The surface this nanobody covers lies near the N-terminus of its target, a DUF1987 domain-containing protein from the Bacteroidota/Chlorobiota group. It consists of a short strand with backbone available for hydrogen bonding, acidic loops at either end, and one face of a neighboring helix. Nothing here is measured experimentally: the structures and the effects on binding are all computed predictions.

Target sequence: MSEDLKIDGTEDSPTIELNAERGEIVISGRSLPEDAFSFYAPVMNWISSYISSPKSESVFIFKLEYFNTASAKQIFKIVGMANDLSKTHKVSVKWYYDEGDRDMLSSGERFSKLTNLPFEYIQN

Starting nanobody: QVQLVESGGSLVQPGGSLRLSCAASGRTSSIKSMGWFRQAPGKEREFVAAILLGFDLINYADSAKGRFTLSRDNTKNTVYLQMNSLKPDDTAVYYCAALDRNELRYRAEYYDYWGQGTQVTVSS

Predicted starting complex, target first:
């Protein structure tokens, strides 16, 4: 069974709150880590472990104020794992965006088009 | 259980450098995160830096960024805090803290294990 993962964010890196008992994957804040691959490695490891014994329902929650291109690649991998899980379990995505932030909303829509996941777009 | 022992605290002049060490002993295989906090007279313990050991992911408080470097010796269960460009405001008792969970947290109340502290005094 997957242990929770919780990383408090910085001005340039998001807060990570991954809860195995609730099937809840929350990534929030600003994502500008100097090395996105290294920053997201614990997240990838956690999700891989979680998927081996998941809850019947899982929710992936993205509350990002901003993310750079390197982070986008990592977020895409996370969404891909969620999509794979959705083939056998109930999975949804909550994608938050600020009023008027057309770029953030469009990013969520682009990720959604590459999957069969239900995205809910929630204005902050 | 886990014991943490800090060393390296000293009296230094402004602009000086110090290296603090924290040696972990006991059931060290259970430790997932280690970090440094500090407490100035009359203040609460303040986050300085922490590492998520399985991934070598390091976060710093704003006050430490660019001046302090957290590192570790994998073979000795020891973490270090290299402190450069020290200022009088850095005067505090520095504490090593540890968690047996995959968490990297800024509030002291989340940490299960604490050392005795080592005094750093920056004074002309």

Residues are numbered sequentially along each chain, not by an antibody scheme. At the start, the binder's CDR3 runs along the target strand, with N102 pairing backbone to backbone with target K6, and L104 with target K6 and D8. From CDR2, L52, F55 and L57 cover a largely nonpolar patch formed by target I7 and helix residues F39, A41, P42 and N45. In CDR1, K32 forms a salt bridge with target E3. Every substitution is in the binder, and each design is built on and compared with the baseline, the best design so far.

The first design, L104F/R105I, is predicted to bind far more weakly than the starting nanobody. In the baseline, L104 rests on target I7, and R105 forms a salt bridge with target D8 while lying near the like charge of target K6. Isoleucine removes that repulsion but cannot make the salt bridge, and phenylalanine may crowd the paired strands. The variant cannot be placed reliably, so these are inferences from the old contacts.

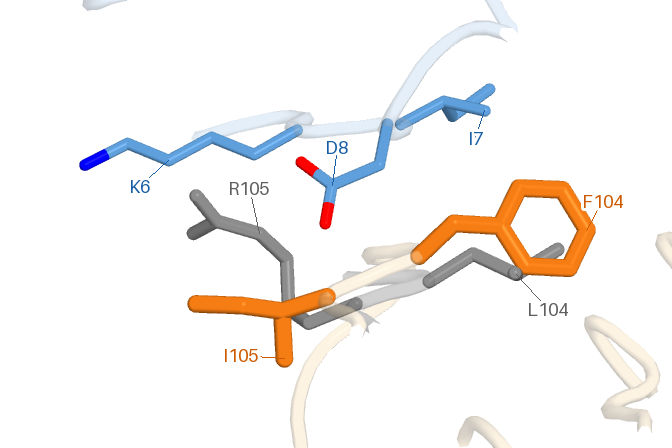
L104F/R105I is overlaid on the baseline pose beside target K6, I7 and D8, with old side chains in gray, new ones in orange and target residues in blue. In every panel, a dashed line is a polar contact in that particular model; the discussion ignores those that don't recur across predictions.

F55I/L57V/N102D ranks far lower, with no dependable binding mode. Binder F55 normally lies across target A41, P42 and N45, and L57 reaches target I7 and F39. Smaller, beta-branched side chains may cover this patch poorly, though their effect cannot be separated from that of the new charge at 102.

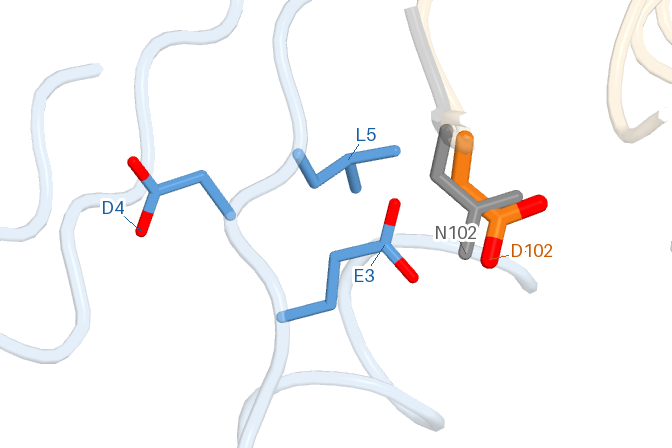
N102D is superimposed on the baseline pose near target E3, D4 and L5.

The calculation strongly disfavors F55K/E103G/L104R. Positive charges replace the nonpolar groups that meet the target helix and I7, and glycine removes the side chain that lies against target K6. The new contacts are uncertain, but burying charge on nonpolar surface would plausibly be costly.

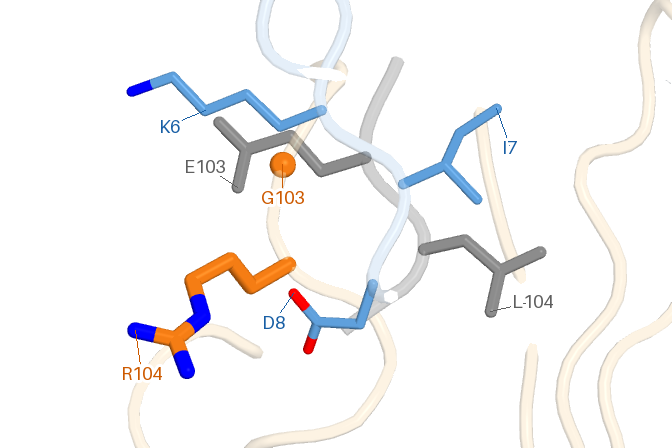
L104R and E103G are laid onto the baseline pose with target K6, I7 and D8.

K32R/N102D/R107S is predicted to bind better, and it becomes the baseline. R32 retains the salt bridge to target E3. D102 keeps the backbone pairing with target K6 and now contacts target L5, although it loses the backbone hydrogen bond to E3 and puts a negative charge near that residue. S107 just grazes target D8, where arginine had no persistent contact. The arginine at 32 may help offset the neighboring acids, but no single substitution can be credited with the gain.

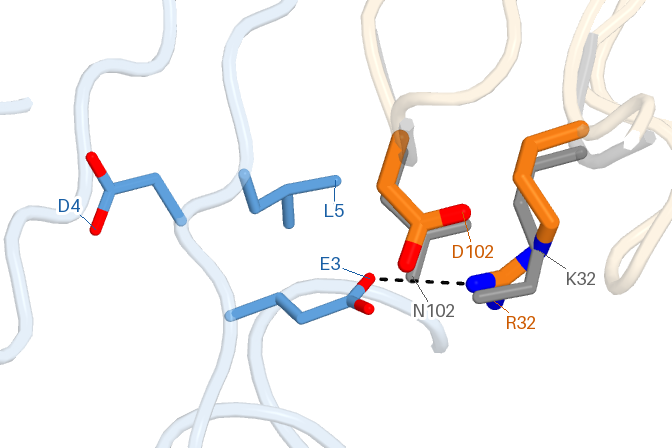
N102D and K32R are shown with target E3, D4 and L5.

With F55I/Y106I/S107T, the nanobody is expected to be a much weaker binder. Baseline Y106 lies against target D8 and G9 and hydrogen bonds to their backbone, whereas isoleucine has no polar side-chain group to offer. The ring covering the target helix is also removed again. Either loss could matter, and the modelled complex is too uncertain to distinguish them.

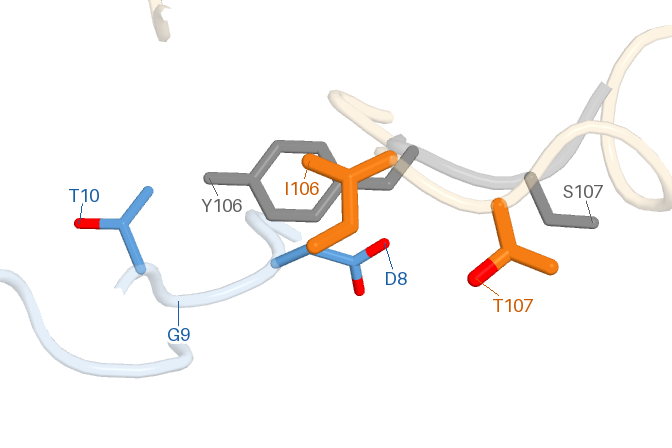
Y106I and S107T appear beside target D8, G9 and T10.

L57G/D102F/Y106D is predicted to bind far worse and finds no convincing position on the target. Glycine gives up the leucine that touches target F39, phenylalanine adds bulk near target L5, and aspartate at 106 would bring a negative charge close to target D8. Lost packing and charge repulsion are both reasonable suspects.

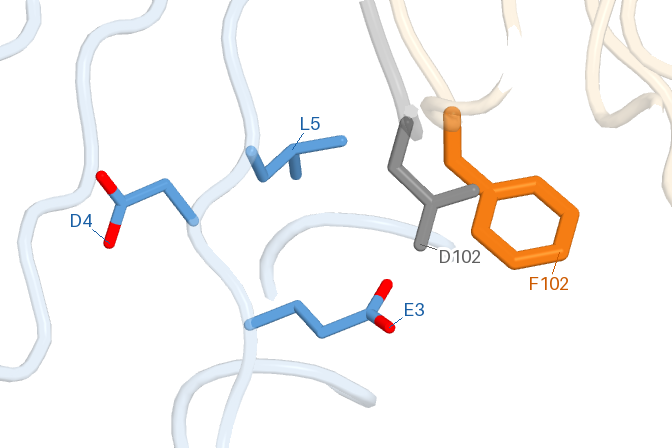
D102F is overlaid on the baseline pose next to target E3, D4 and L5.

L104Y/S107G ranks far below the baseline, and its placement is unreliable. Since S107 only brushes target D8, suspicion falls more naturally on position 104, where an aromatic ring may fit poorly against target I7 and disturb the backbone pairing on either side. Glycine could also loosen the loop.

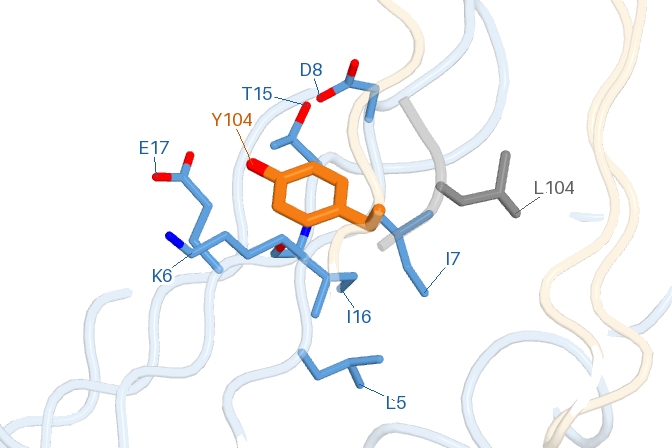
L104Y is laid onto the baseline pose among target L5, K6, I7, D8, T15, I16 and E17.

R32F/D102N/L104G is heavily disfavored by the calculation. Position 102 returns to its starting residue, but phenylalanine cannot form the salt bridge to target E3, and glycine leaves no side chain to cover target I7. No trustworthy complex emerges, perhaps because both supports are removed together.

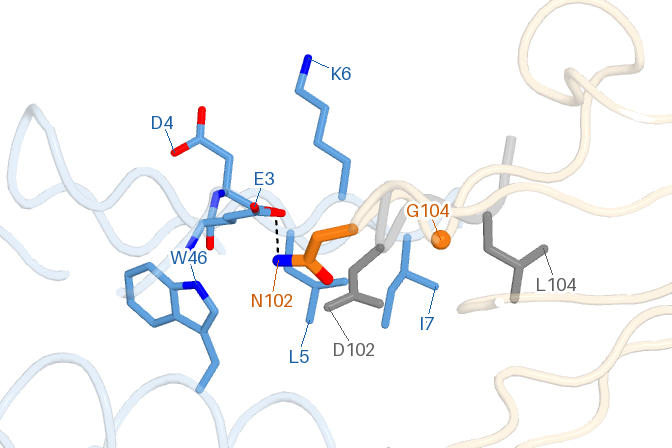
D102N and L104G are shown with target E3, D4, L5, K6, I7 and W46.

Much weaker binding is predicted for D56G/L57Y/D102N, whose interface is poorly defined. Binder D56 has no lasting target contact, so its replacement might act through the shape of CDR2. Tyrosine enlarges the side chain facing target F39, and reverting 102 may sacrifice the contact with target L5. The old contacts do not single out a cause.

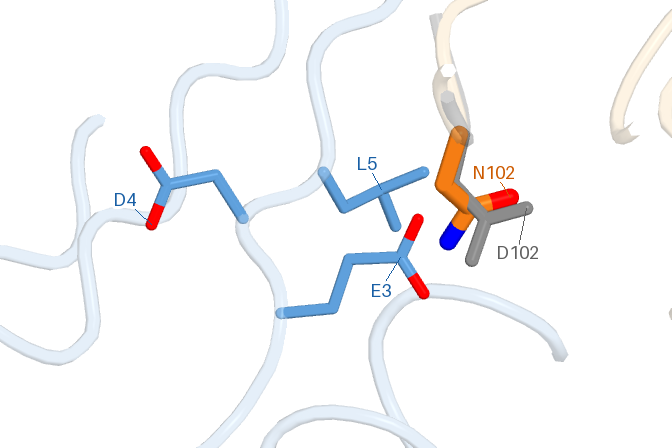
D102N appears alongside target E3, D4 and L5.

L57Y/D102Y also ranks far lower, but here the new contacts can be examined. Y57 touches target I7 as well as F39, while Y102 lies against target E3 and L5 and preserves the pairing with K6. Locally, that looks attractive. Elsewhere, however, binder L52 shifts from target P42 to I7, F55 loses target A41, and N59 loses its hydrogen bond to the backbone of target D8. The larger rings appear to gain their contacts at the expense of how the rest of CDR2 sits.

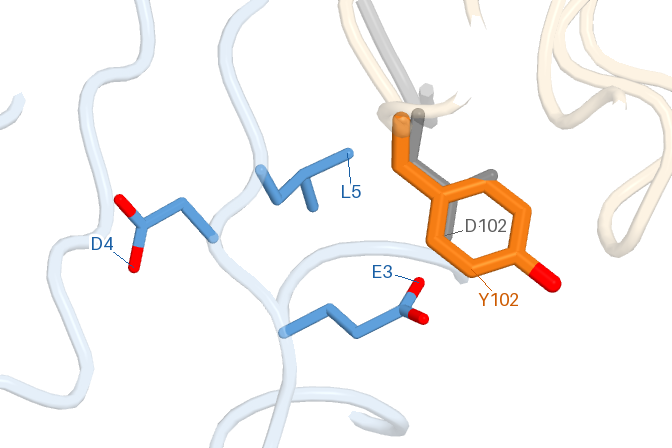
D102Y is shown against target E3, D4 and L5.

F55L/L57T/N59Q is expected to bind much more weakly. These substitutions shrink the side chains covering the target helix and lengthen the amide that, as N59, bonds to the backbone of target D8 and touches T10. Without a credible structure the cause stays open, but CDR2 may depend on side-chain reach as much as on chemical class.

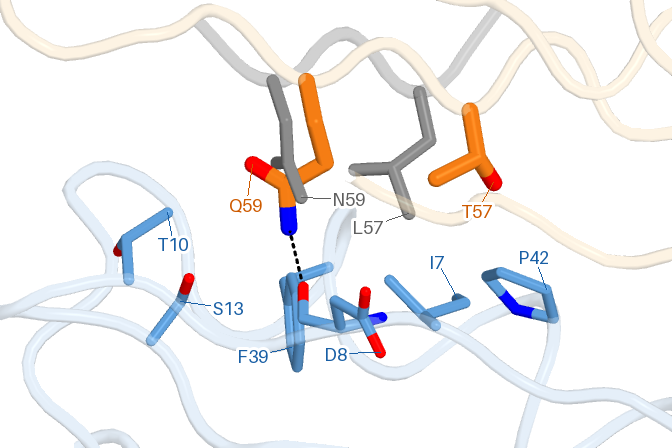
N59Q and L57T are drawn with target I7, D8, T10, S13, F39 and P42.

L104V/Y106S is predicted to bind more tightly, and both substitutions are carried into the new baseline. V104 does what leucine did, touching target I7 and pairing with the backbone of K6 and D8. S106 gives up tyrosine's packing and its bonds to the backbone of target D8 and G9. It keeps the hydrogen bond from its own backbone to D8 and adds one from its hydroxyl to the same aspartate. Compact side chains may let CDR3 settle more comfortably along the strand, although neither substitution is tested alone.

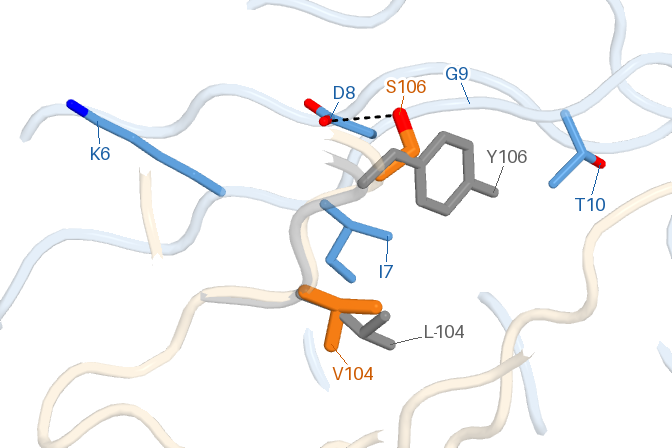
L104V and Y106S are shown along target K6, I7, D8, G9 and T10.

L52F/V104H/S106K ranks far lower than this new baseline and has no well-defined binding mode. Every replacement is larger: phenylalanine where leucine meets target P42, a polar ring where valine meets target I7, and lysine where serine bonds to target D8. Lysine could in principle pair with that aspartate, but complementary charge does not rescue this combination, possibly because of crowding.

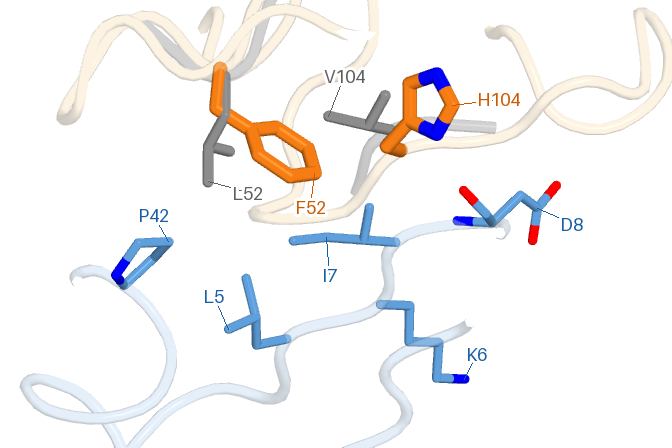
V104H and L52F are superimposed on the baseline pose with target L5, K6, I7, D8 and P42.

R32Y/E103D is expected to be a far weaker binder. Tyrosine removes the positive partner of target E3, which may leave the nearby binder D102 uncompensated, and aspartate shortens the side chain resting on target K6. This reading relies on the baseline's geometry, since the variant's is unresolved.

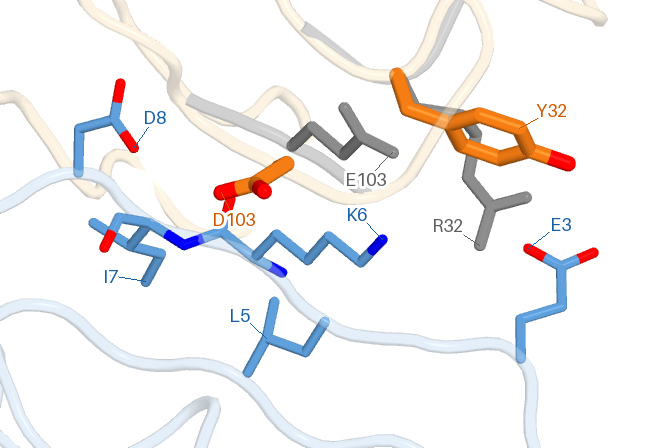
E103D and R32Y are overlaid on the baseline pose near target E3, L5, K6, I7 and D8.

For N59Y/D102S/S106G, the prediction is much worse binding, with no secure placement. The design replaces the amide that bonds to the backbone of target D8 and removes the hydroxyl that bonds to its side chain, while also altering the residue beside target L5. A weakened hold around D8 is a plausible explanation.

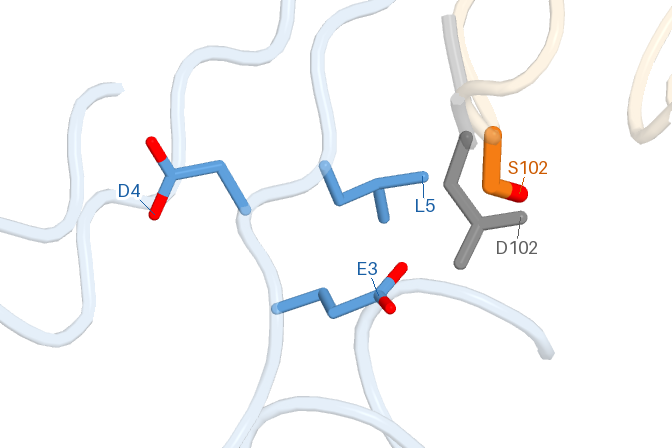
D102S is laid onto the baseline pose beside target E3, D4 and L5.

R32K/F55Y/S106G is strongly disfavored by the calculation, despite its modest chemical changes. K32 hardly reaches target E3, Y55 keeps target P42 and N45 but loses A41, and G106 retains only its backbone bond to target D8. Binder L52 moves from target P42 to I7, V104 loses I7, and N59 loses target T10, which gains a hydrogen bond from binder K65. Small losses seem to accumulate across the interface. Lysine does form the salt bridge in the starting nanobody, so its weak contact here probably depends on context.

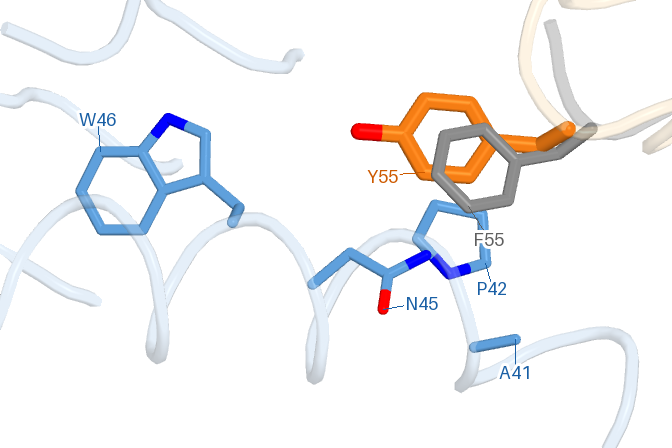
F55Y is shown with target A41, P42, N45 and W46.

The best design overall is K32R/N102D/L104V/Y106S/R107S, which ranks far higher than the starting nanobody and has a confidently predicted interface.

Final nanobody: QVQLVESGGSLVQPGGSLRLSCAASGRTSSIRSMGWFRQAPGKEREFVAAILLGFDLINYADSAKGRFTLSRDNTKNTVYLQMNSLKPDDTAVYYCAALDRDEVRSSAEYYDYWGQGTQVTVSS

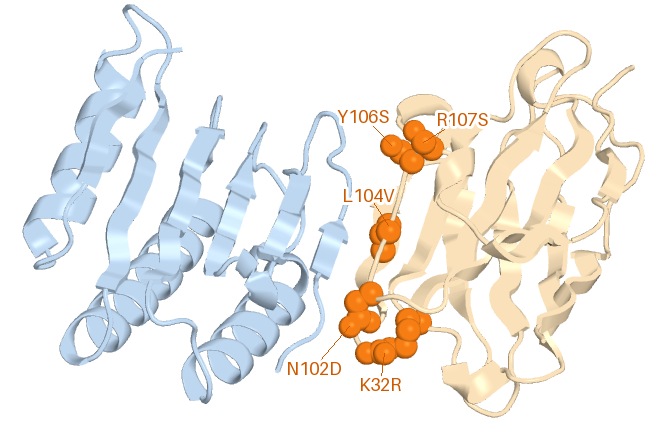
The whole final complex is shown with the target in pale blue, the binder in pale orange and the side chains that differ from the start as orange spheres.

Against this target, the predictions favor a CDR3 that pairs with the backbone of target K6 and D8 through binder positions 102 and 104. Position 104 suits a modest aliphatic side chain against target I7, valine in the best design, and 106 suits a serine that can hydrogen bond to target D8. Binder E103 and R105 lie against target K6, with R105 also forming a salt bridge to D8. Aspartate at 102 is favored in the company of arginine at 32, which pairs with target E3.

In CDR2, the favored arrangement keeps the original hydrophobic set: L52 on target P42, F55 across A41, P42 and N45, and L57 on I7, F39 and P42. Binder N59 supplies a short amide for the backbone of target D8. The framework also reaches the target's acidic loop, with binder K65 forming a salt bridge to D12 and binder D62 lying near the like-charged E11, though neither position is varied.

Because substitutions always come in groups, the warnings apply to combinations. The predictions disfavor designs that put a ring, a charge or glycine at 104, remove the positive charge at 32, leave 106 without a hydroxyl, or reshape the hydrophobic residues of CDR2. Added bulk deserves particular caution, since a new local contact can come with the loss of others across the interface.